Designing a minibinder against a Treponema putidum outer membrane efflux protein

How does a small protein hold on to the side of a helix? The site considered here, on an outer membrane efflux protein from Treponema putidum, is a long, mostly helical stretch where leucines and isoleucines are interspersed with charged and polar side chains. A partner has to cover the greasy groups while leaving the polar ones with either water or something else to bond to.

The target sequence, which may be a single domain of the protein, was: MLLLQAIQIRNNLKMLDEQIKNANSKIEALKLRNLEAESMYSSGYISEVECSLQKLELQEAELAYTSLRLSKIIYYLQFYNKKQL

The starting design was a minibinder of 93 residues: SLKFLEKLLDLLIKMARILLDVMEEVIESGGKKSSEEIKKIVKKRFKKAYNEFVEENAEELKKDPEKREALKKVMKKMKERQEEFMEAIEKIQ

Co-folded model of the target and the binder:
């Protein structure tokens, strides 16, 4: 029973790590899109609203990333405290 | 405006990062902080972030009840997230 729980905990942490990696990759892609949007706005190709909407998308991705990292830490603490006896 | 929404999202991100930073500090301390100490630290840092936001945006907030209402919604959301966070901490301790 304890071995099965340890395997399940390890698998859950691994899944969260993959989700965090994917969220970070999305942030990297959106940062590039925001650099393009800022350049296009400066050149008059898009409006300030269109540029702001692109920035908001990046901000939402940053929130998702932060929420995932918080979830991992809360889950890890449940495991860590059990080990500390 | 969208510019004010950007400021609200920055505040939300900052407050969510406060929760993350506090827990990393708790882990690095070896779990020596009580849930009461953790709660105090989070509340203090949340209050500081809120006060700075209000000070920086005082004129906009005075003039526009929709912006004040939007700020209230952000603070309610972060209070709920803080409570979920503290409940998880208390179950462990």
């Amino acid at each position: 029973m304890l071995l099965l729980q340890a395997i399940q905990i390890r698998n859950n942490l691994k899944m969260l790590d993959e989700q965090i990696k994917n969220a970070n990759s999305k942030i990297e892609a959106l940062k590039l899109r925001n650099l393009e949007a800022e350049s296009m706005y400066s050149s008059g190709y898009i409006s300030e609203v269109e540029c702001s909407l692109q920035k908001l998308e990046l901000q939402e991705a940053e929130l998702a990333y932060t929420s995932l990292r918080l979830s991992k830490i809360i889950y890890y603490l449940q495991f860590y405290n059990k080990k500390q006896l | 405006s969208l510019k004010f929404l950007e400021k609200l999202l920055d505040l939300l991100i900052k407050m969510a990062r406060i929760l993350l930073d506090v827990m990393e500090e708790v882990i690095e301390s070896g779990g020596k902080k009580s849930s009461e100490e953790i709660k105090k630290i989070v509340k203090k840092r949340f209050k500081k972030a809120y006060n700075e936001f209000v000070e920086e945006n005082a004129e906009e907030l005075k003039k526009d009840p929709e912006k004040r209402e939007a700020l209230k919604k952000v603070m309610k959301k972060m209070k709920e997230r803080q409570e979920e966070f503290m409940e998880a901490i208390e179950k462990i301790q």

Each candidate carried one or more replacements in the parent sequence, meaning the best design up to that point. All structures and outcomes came from computer predictions assessed where the proteins meet, and none was measured.

In the starting model, the binder's first helix ran along the site, from binder L2 beside target V49 to binder I27 beside target L77. Its third helix contributed F85 and I92, which lay against target L70 and L77, respectively.

The first candidate, I92M, left predicted binding essentially unchanged. The isoleucine in the binder's third helix had rested on target L77, and the longer, more flexible methionine kept that contact while also reaching target N81. Elsewhere, binder F85 came away from target L70. The gain and the loss may have offset each other, and the replacement was not kept.

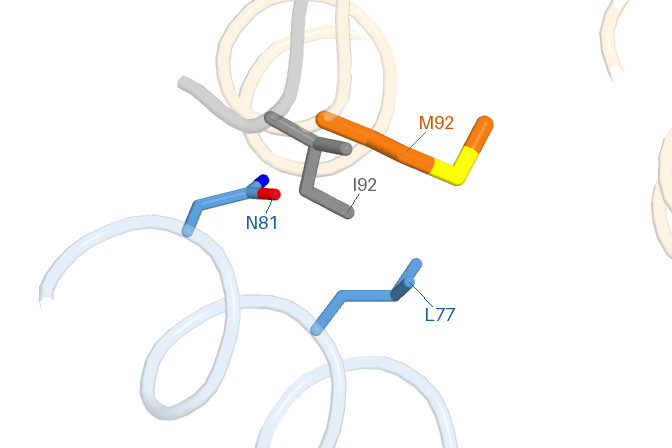
I92M near target L77 and N81, with the old binder laid onto the new pose, the old side chain in gray, the new one in orange and target residues in blue. Throughout, dashed lines are the polar contacts of just the one model drawn; only those that persist from model to model count as bonds in the text.

With E6F, the modelled interaction got far weaker. This glutamate, early in the first helix, had formed a hydrogen bond to target S52, a salt bridge with K55 and a backbone hydrogen bond with Q59, while lying against L56. The candidate could not be placed reliably on the target, so its contacts were unknown. A bulky ring with no polar groups was probably a poor match for that largely polar patch.

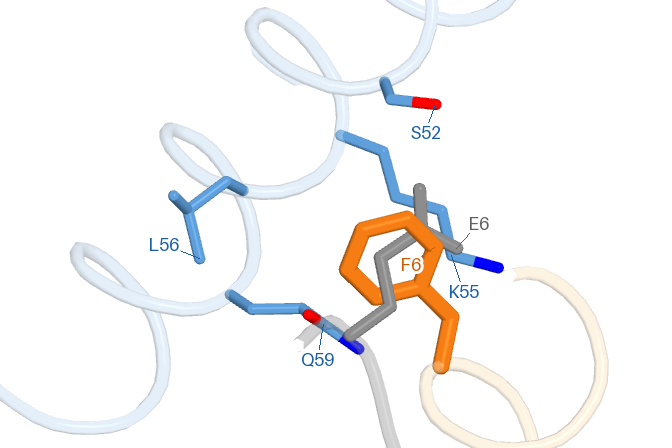
E6F, shown with target S52, K55, L56 and Q59.

I27A scored about level with the parent sequence. Isoleucine at this far end of the first helix had touched target L77, whereas the small alanine found no lasting partner. That contact was apparently dispensable, perhaps because the third helix also offered cover for L77. The parent sequence stayed as it was.

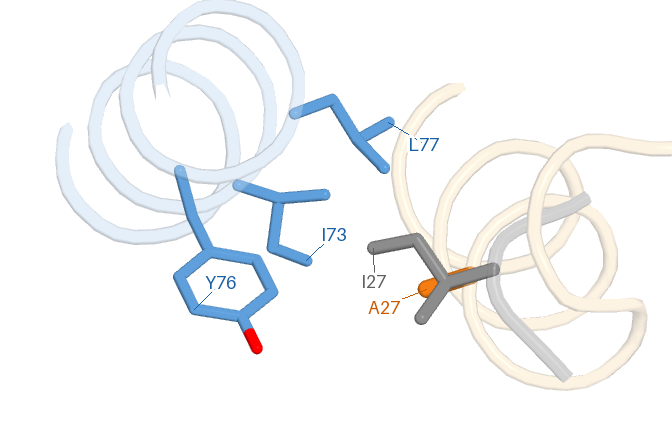
I27A, shown with target I73, Y76 and L77.

D10R reversed a charge on the first helix, and the predicted effect was neutral. The aspartate had made a hydrogen bond to target Q59, which the arginine only grazed. This suggested that neither that bond nor the negative charge counted for much, although there was no gain to carry forward.

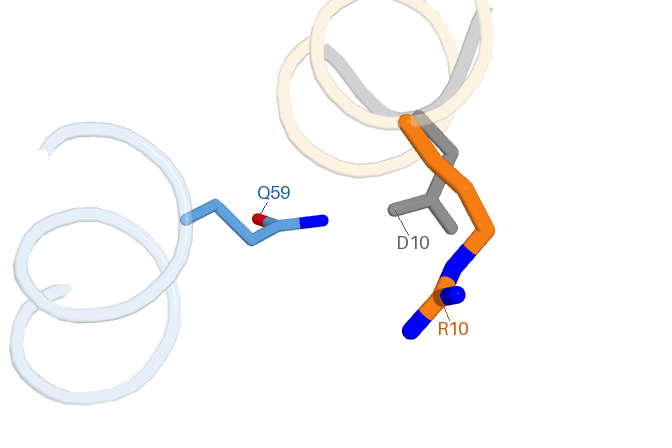
D10R beside target Q59.

For E6Q+K33M, predicted binding was also about the same. Glutamine at binder position 6 gave up the salt bridge with target K55, but it bonded to the backbone of S52, kept the backbone hydrogen bond with Q59 and lay against that residue. Binder position 33, in a loop, had no persistent target contact before or after, and binder F85 lost its contact with target L70. Glutamine has the length of glutamate without the charge, so reach and hydrogen bonding seemed to matter more than the salt bridge. Neither replacement was retained.

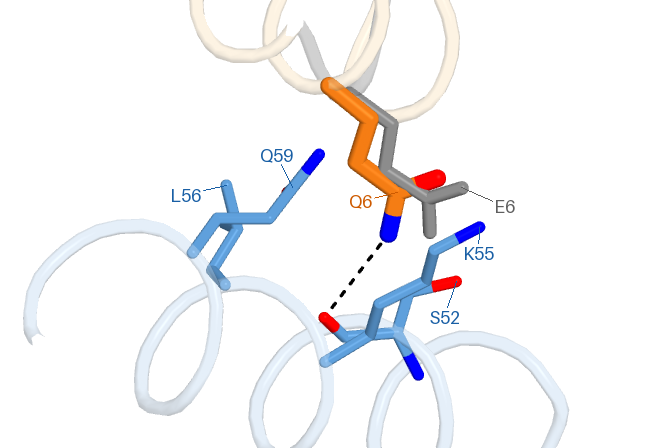
E6Q among target S52, K55, L56 and Q59.

The candidate I13T+R81A was predicted to bind more weakly. Binder I13, in the middle of the first helix, had sat against target Q59 and L63, while R81 in the third helix had only brushed target S67. No dependable arrangement of the new complex emerged. The smaller, more polar threonine may have covered L63 less well, but the removal of the arginine could also have been responsible.

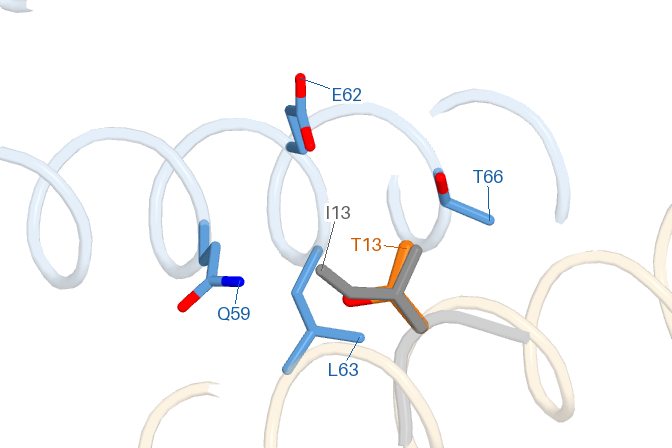
I13T, shown with target Q59, E62, L63 and T66.

E6D+L9F scored far below the parent sequence. Binder E6 had bonded with target S52, K55 and Q59, and L9, one helical turn along, had fitted against target L56 and Q59. The prediction left the new binder's position uncertain. Aspartate keeps the charge but is a carbon shorter and might not have reached its partners, while phenylalanine might have crowded a space suited to leucine. Either or both could have caused the drop.

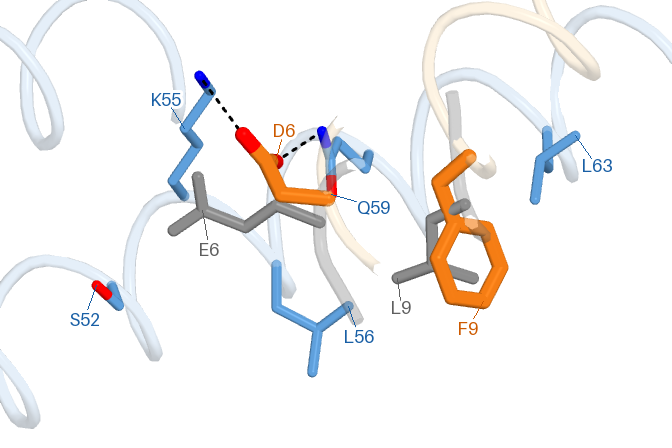
E6D+L9F, shown with target S52, K55, L56, Q59 and L63.

The predicted effect of L20D was strongly negative. This leucine on the first helix had leaned on target R69, so an aspartate might have looked like a natural salt-bridge partner, yet no trustworthy model of the complex resulted. An arginine has a hydrocarbon stem as well as a charged tip, and this one has hydrophobic neighbours in target L70 and I73. A short, charged side chain probably sacrificed nonpolar packing and was costly to remove from water.

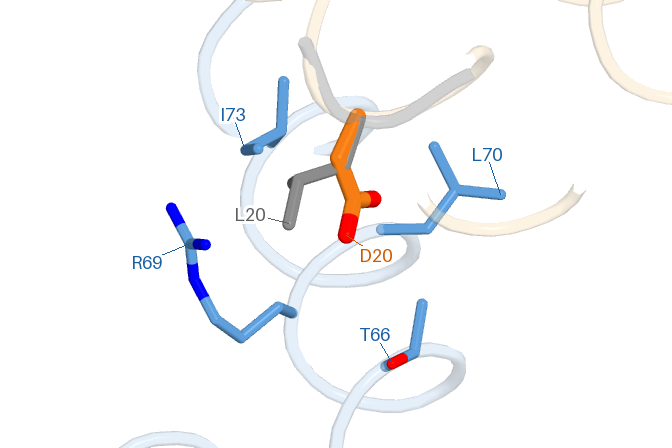
L20D near target T66, R69, L70 and I73.

L2I+M23L made no appreciable difference to predicted binding. At the start of the first helix, binder residue 2 shifted from target V49, S52 and L53 to S52, L53 and L56. Further along, residue 23 moved from target I73 and L77 to L70 and I73, and binder L12 lost touch with target L63. These conservative replacements seemed to trade one hydrophobic contact for another, and the starting design remained the parent sequence.

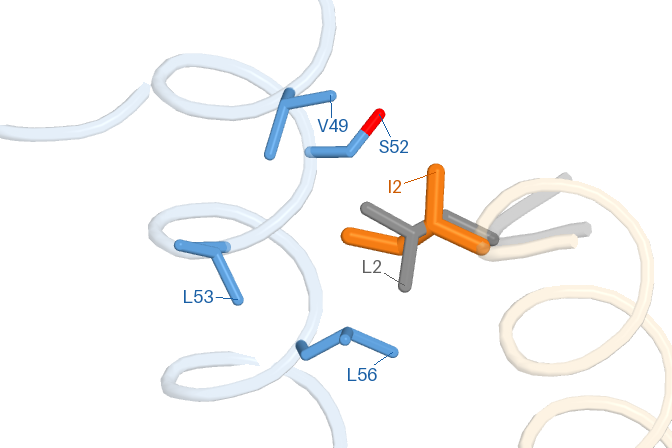
L2I, shown with target V49, S52, L53 and L56.

With L12Q, predicted binding was improved. Leucine and glutamine both lay against target L63 from the first helix, and the new contact appeared elsewhere, between binder A88 and target I74. Glutamine may have suited a partly exposed position, with its methylene groups against the target leucine and its amide in water, but the local contacts did not explain the gain. This candidate became the parent sequence.

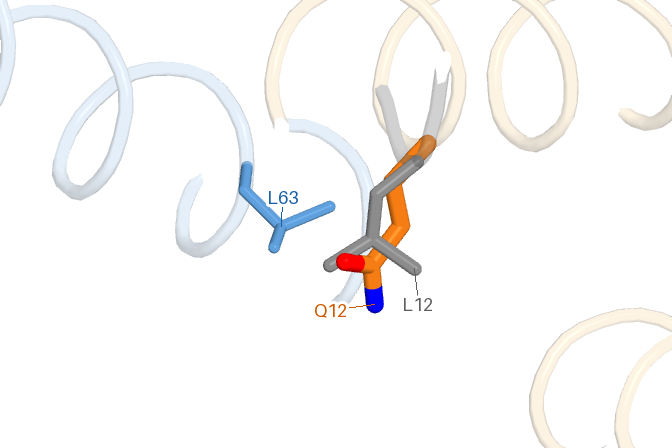
L12Q beside target L63.

L9H+Q12F was predicted to bind far more weakly than that new parent sequence. Binder L9 had been in contact with target Q59, and Q12 with target L63, but the candidate had no reliable placement from which to read new contacts. Both candidates with a ring at position 9 had now fared badly, which hinted at limited room there. Each had carried a second replacement, however, so the cause remained open.

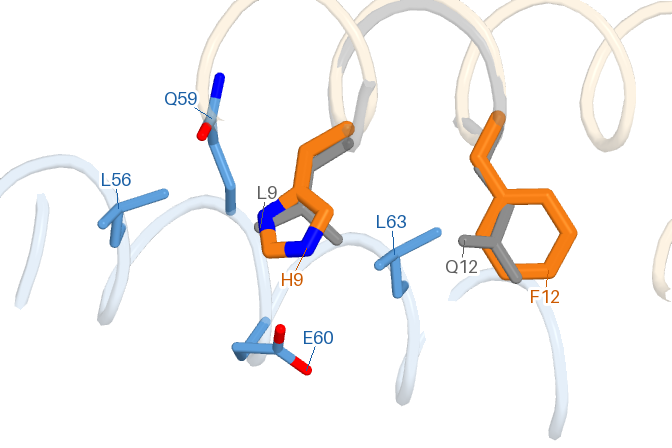
L9H+Q12F, shown with target L56, Q59, E60 and L63.

Q12I had a negative predicted effect. Isoleucine still touched target L63, but binder E6 no longer packed against target Q59, and binder R81 and F85 both parted from target L70. Glutamine had thus outscored both leucine and isoleucine. Greater hydrophobicity seemed to buy nothing at this position, which may have influenced how the binder as a whole was seated. Q12 stayed.

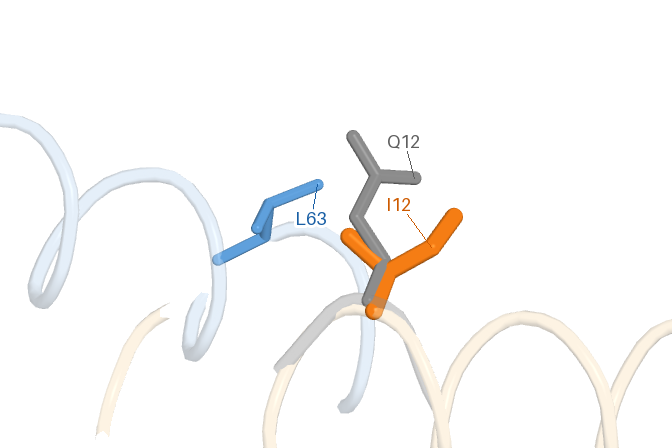
Q12I beside target L63.

The modelled interaction got weaker with L19F+E84L. On the first helix, phenylalanine met target L70 as the leucine had. On the third, E84 had skimmed target I74, and its replacement made no consistent contact. Binder K3 gained a salt bridge with target E48, but packing was lost between binder E6 and target Q59, and between binder M23 and target L77. The larger ring may have nudged the first helix, though its effect could not be separated from that of E84L.

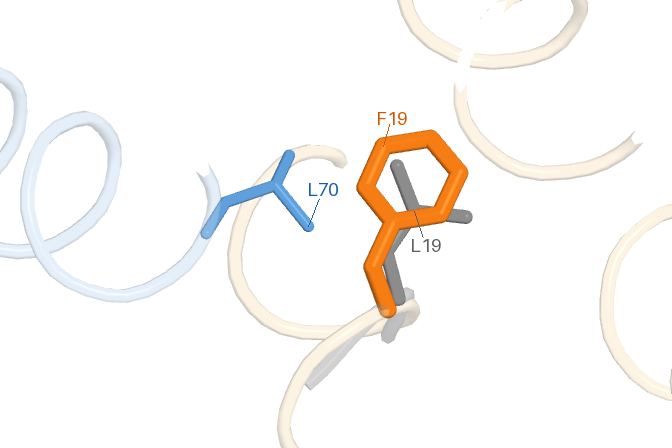
L19F beside target L70.

F85W scored below the parent sequence. The phenylalanine in the third helix had rested against target L70, whereas tryptophan made only glancing contact with L70 and I74. The bigger side chain therefore gave less packing, presumably because the indole could not settle into the same space.

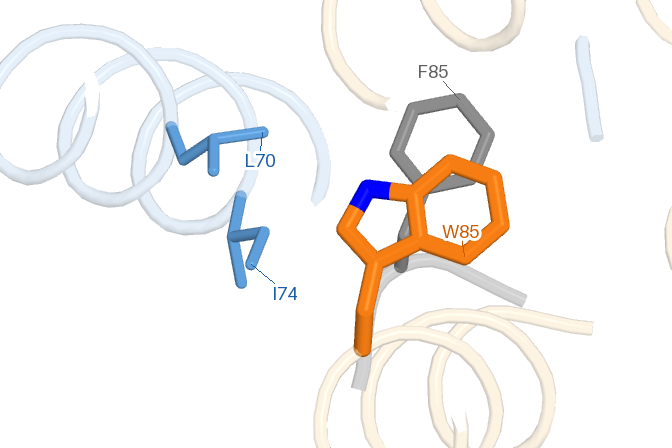
F85W, shown with target L70 and I74.

The candidate A16L+I92M was predicted to bind far more tightly. In the middle of the first helix, alanine had touched target T66, and leucine extended across both T66 and S67. Methionine at binder position 92 kept target L77 and added Y80. Binder I13 also gained target E62, while binder L20, F85 and A88 lost their contacts with target T66, L70 and I74, respectively. It was plausible that leucine had filled space left empty by alanine, since I92M alone had been neutral. That earlier test used a different parent sequence, though, and A16L was never tried alone, so the credit belonged to the pair. Both were carried forward alongside Q12.

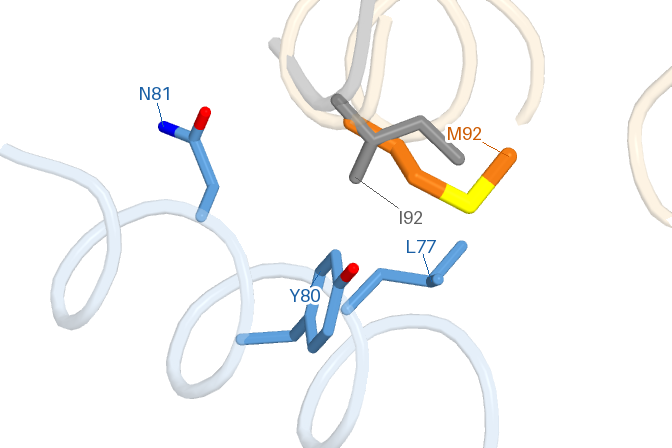
I92M, shown with target L77, Y80 and N81.

E6Q, now made by itself, left the modelled interaction about as strong as before. Glutamine kept the packing against target L56 and Q59 and the backbone hydrogen bond with Q59, but lost the bond to S52 and the contact with K55. Binder L2, K3 and I13 also slipped away from target L56, E48 and Q59, respectively. As before, a polar side chain of the same length appeared sufficient without the charge. The parent sequence kept its glutamate.

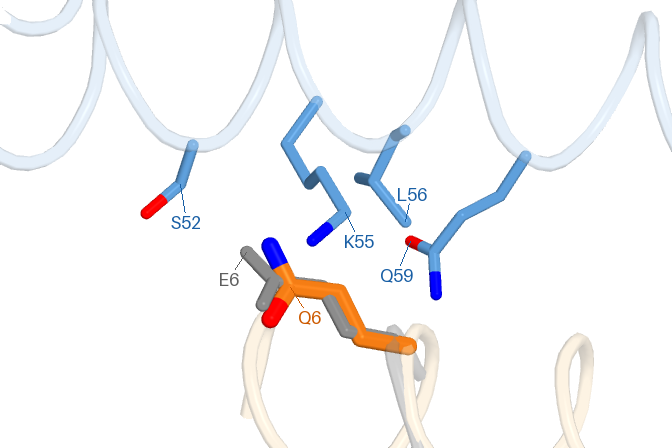
E6Q, shown with target S52, K55, L56 and Q59.

For M23N, the predicted effect was positive. Methionine, late in the first helix, had spanned target I73 and L77, and the shorter asparagine touched only I73. In the third helix, binder I89 gained contact with target L77 as M92 lost it, and at the opposite end binder K3 left target E48. No new hydrogen bond from the asparagine accounted for the gain. The smaller residue may have let the third helix settle differently, although leucine here had also released L77, alongside L2I, without benefit. The replacement was kept.

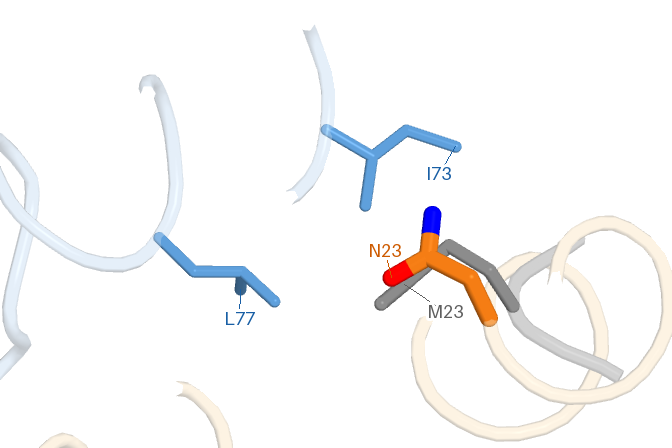
M23N, shown with target I73 and L77.

The best design overall combined L12Q+A16L+M23N+I92M. It scored far above the starting design, and its interface was predicted with confidence.

Its sequence was: SLKFLEKLLDLQIKMLRILLDVNEEVIESGGKKSSEEIKKIVKKRFKKAYNEFVEENAEELKKDPEKREALKKVMKKMKERQEEFMEAIEKMQ

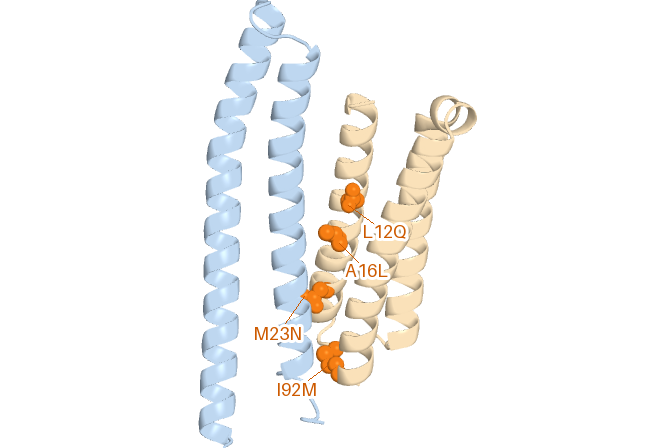
The whole final complex, with the target in pale blue, the binder in pale orange and the side chains that differ from the start as orange spheres.

Taken together, the predictions favored a binder whose first helix laid a row of aliphatic side chains along the target. Binder L2 covered target V49, S52, L53 and L56, L9 met Q59 and E60, and I13 met E62 and L63. The row continued with binder L16 on target T66 and S67, L19 on L70, and L20 on R69 and L70. The third helix supported it, with binder R81 hydrogen bonding to target S67 and S71, binder A88 and I89 against target L77, and binder K91 in a backbone hydrogen bond with target N81. Binder M92 had arrived with the large gain but was not among the final contacts.

The predictions also favored polar side chains at particular binder positions. Position 6, facing target S52, K55 and Q59, did about equally well with glutamate or glutamine. Glutamine at 12 and asparagine at 23 were preferred even though they faced target L63 and I73, while positions 10 and 27 tolerated the replacements tried. The choices to avoid were aspartate at 20, phenylalanine at 6, isoleucine at 12 and tryptophan at 85. Rings at 9, 12 or 19, aspartate at 6 and the trimming of I13 or R81 were also suspect, though tested only in pairs. In these models, the target was best matched by side chains of about leucine's size along the centre of the interface, with polar groups at selected places beside them.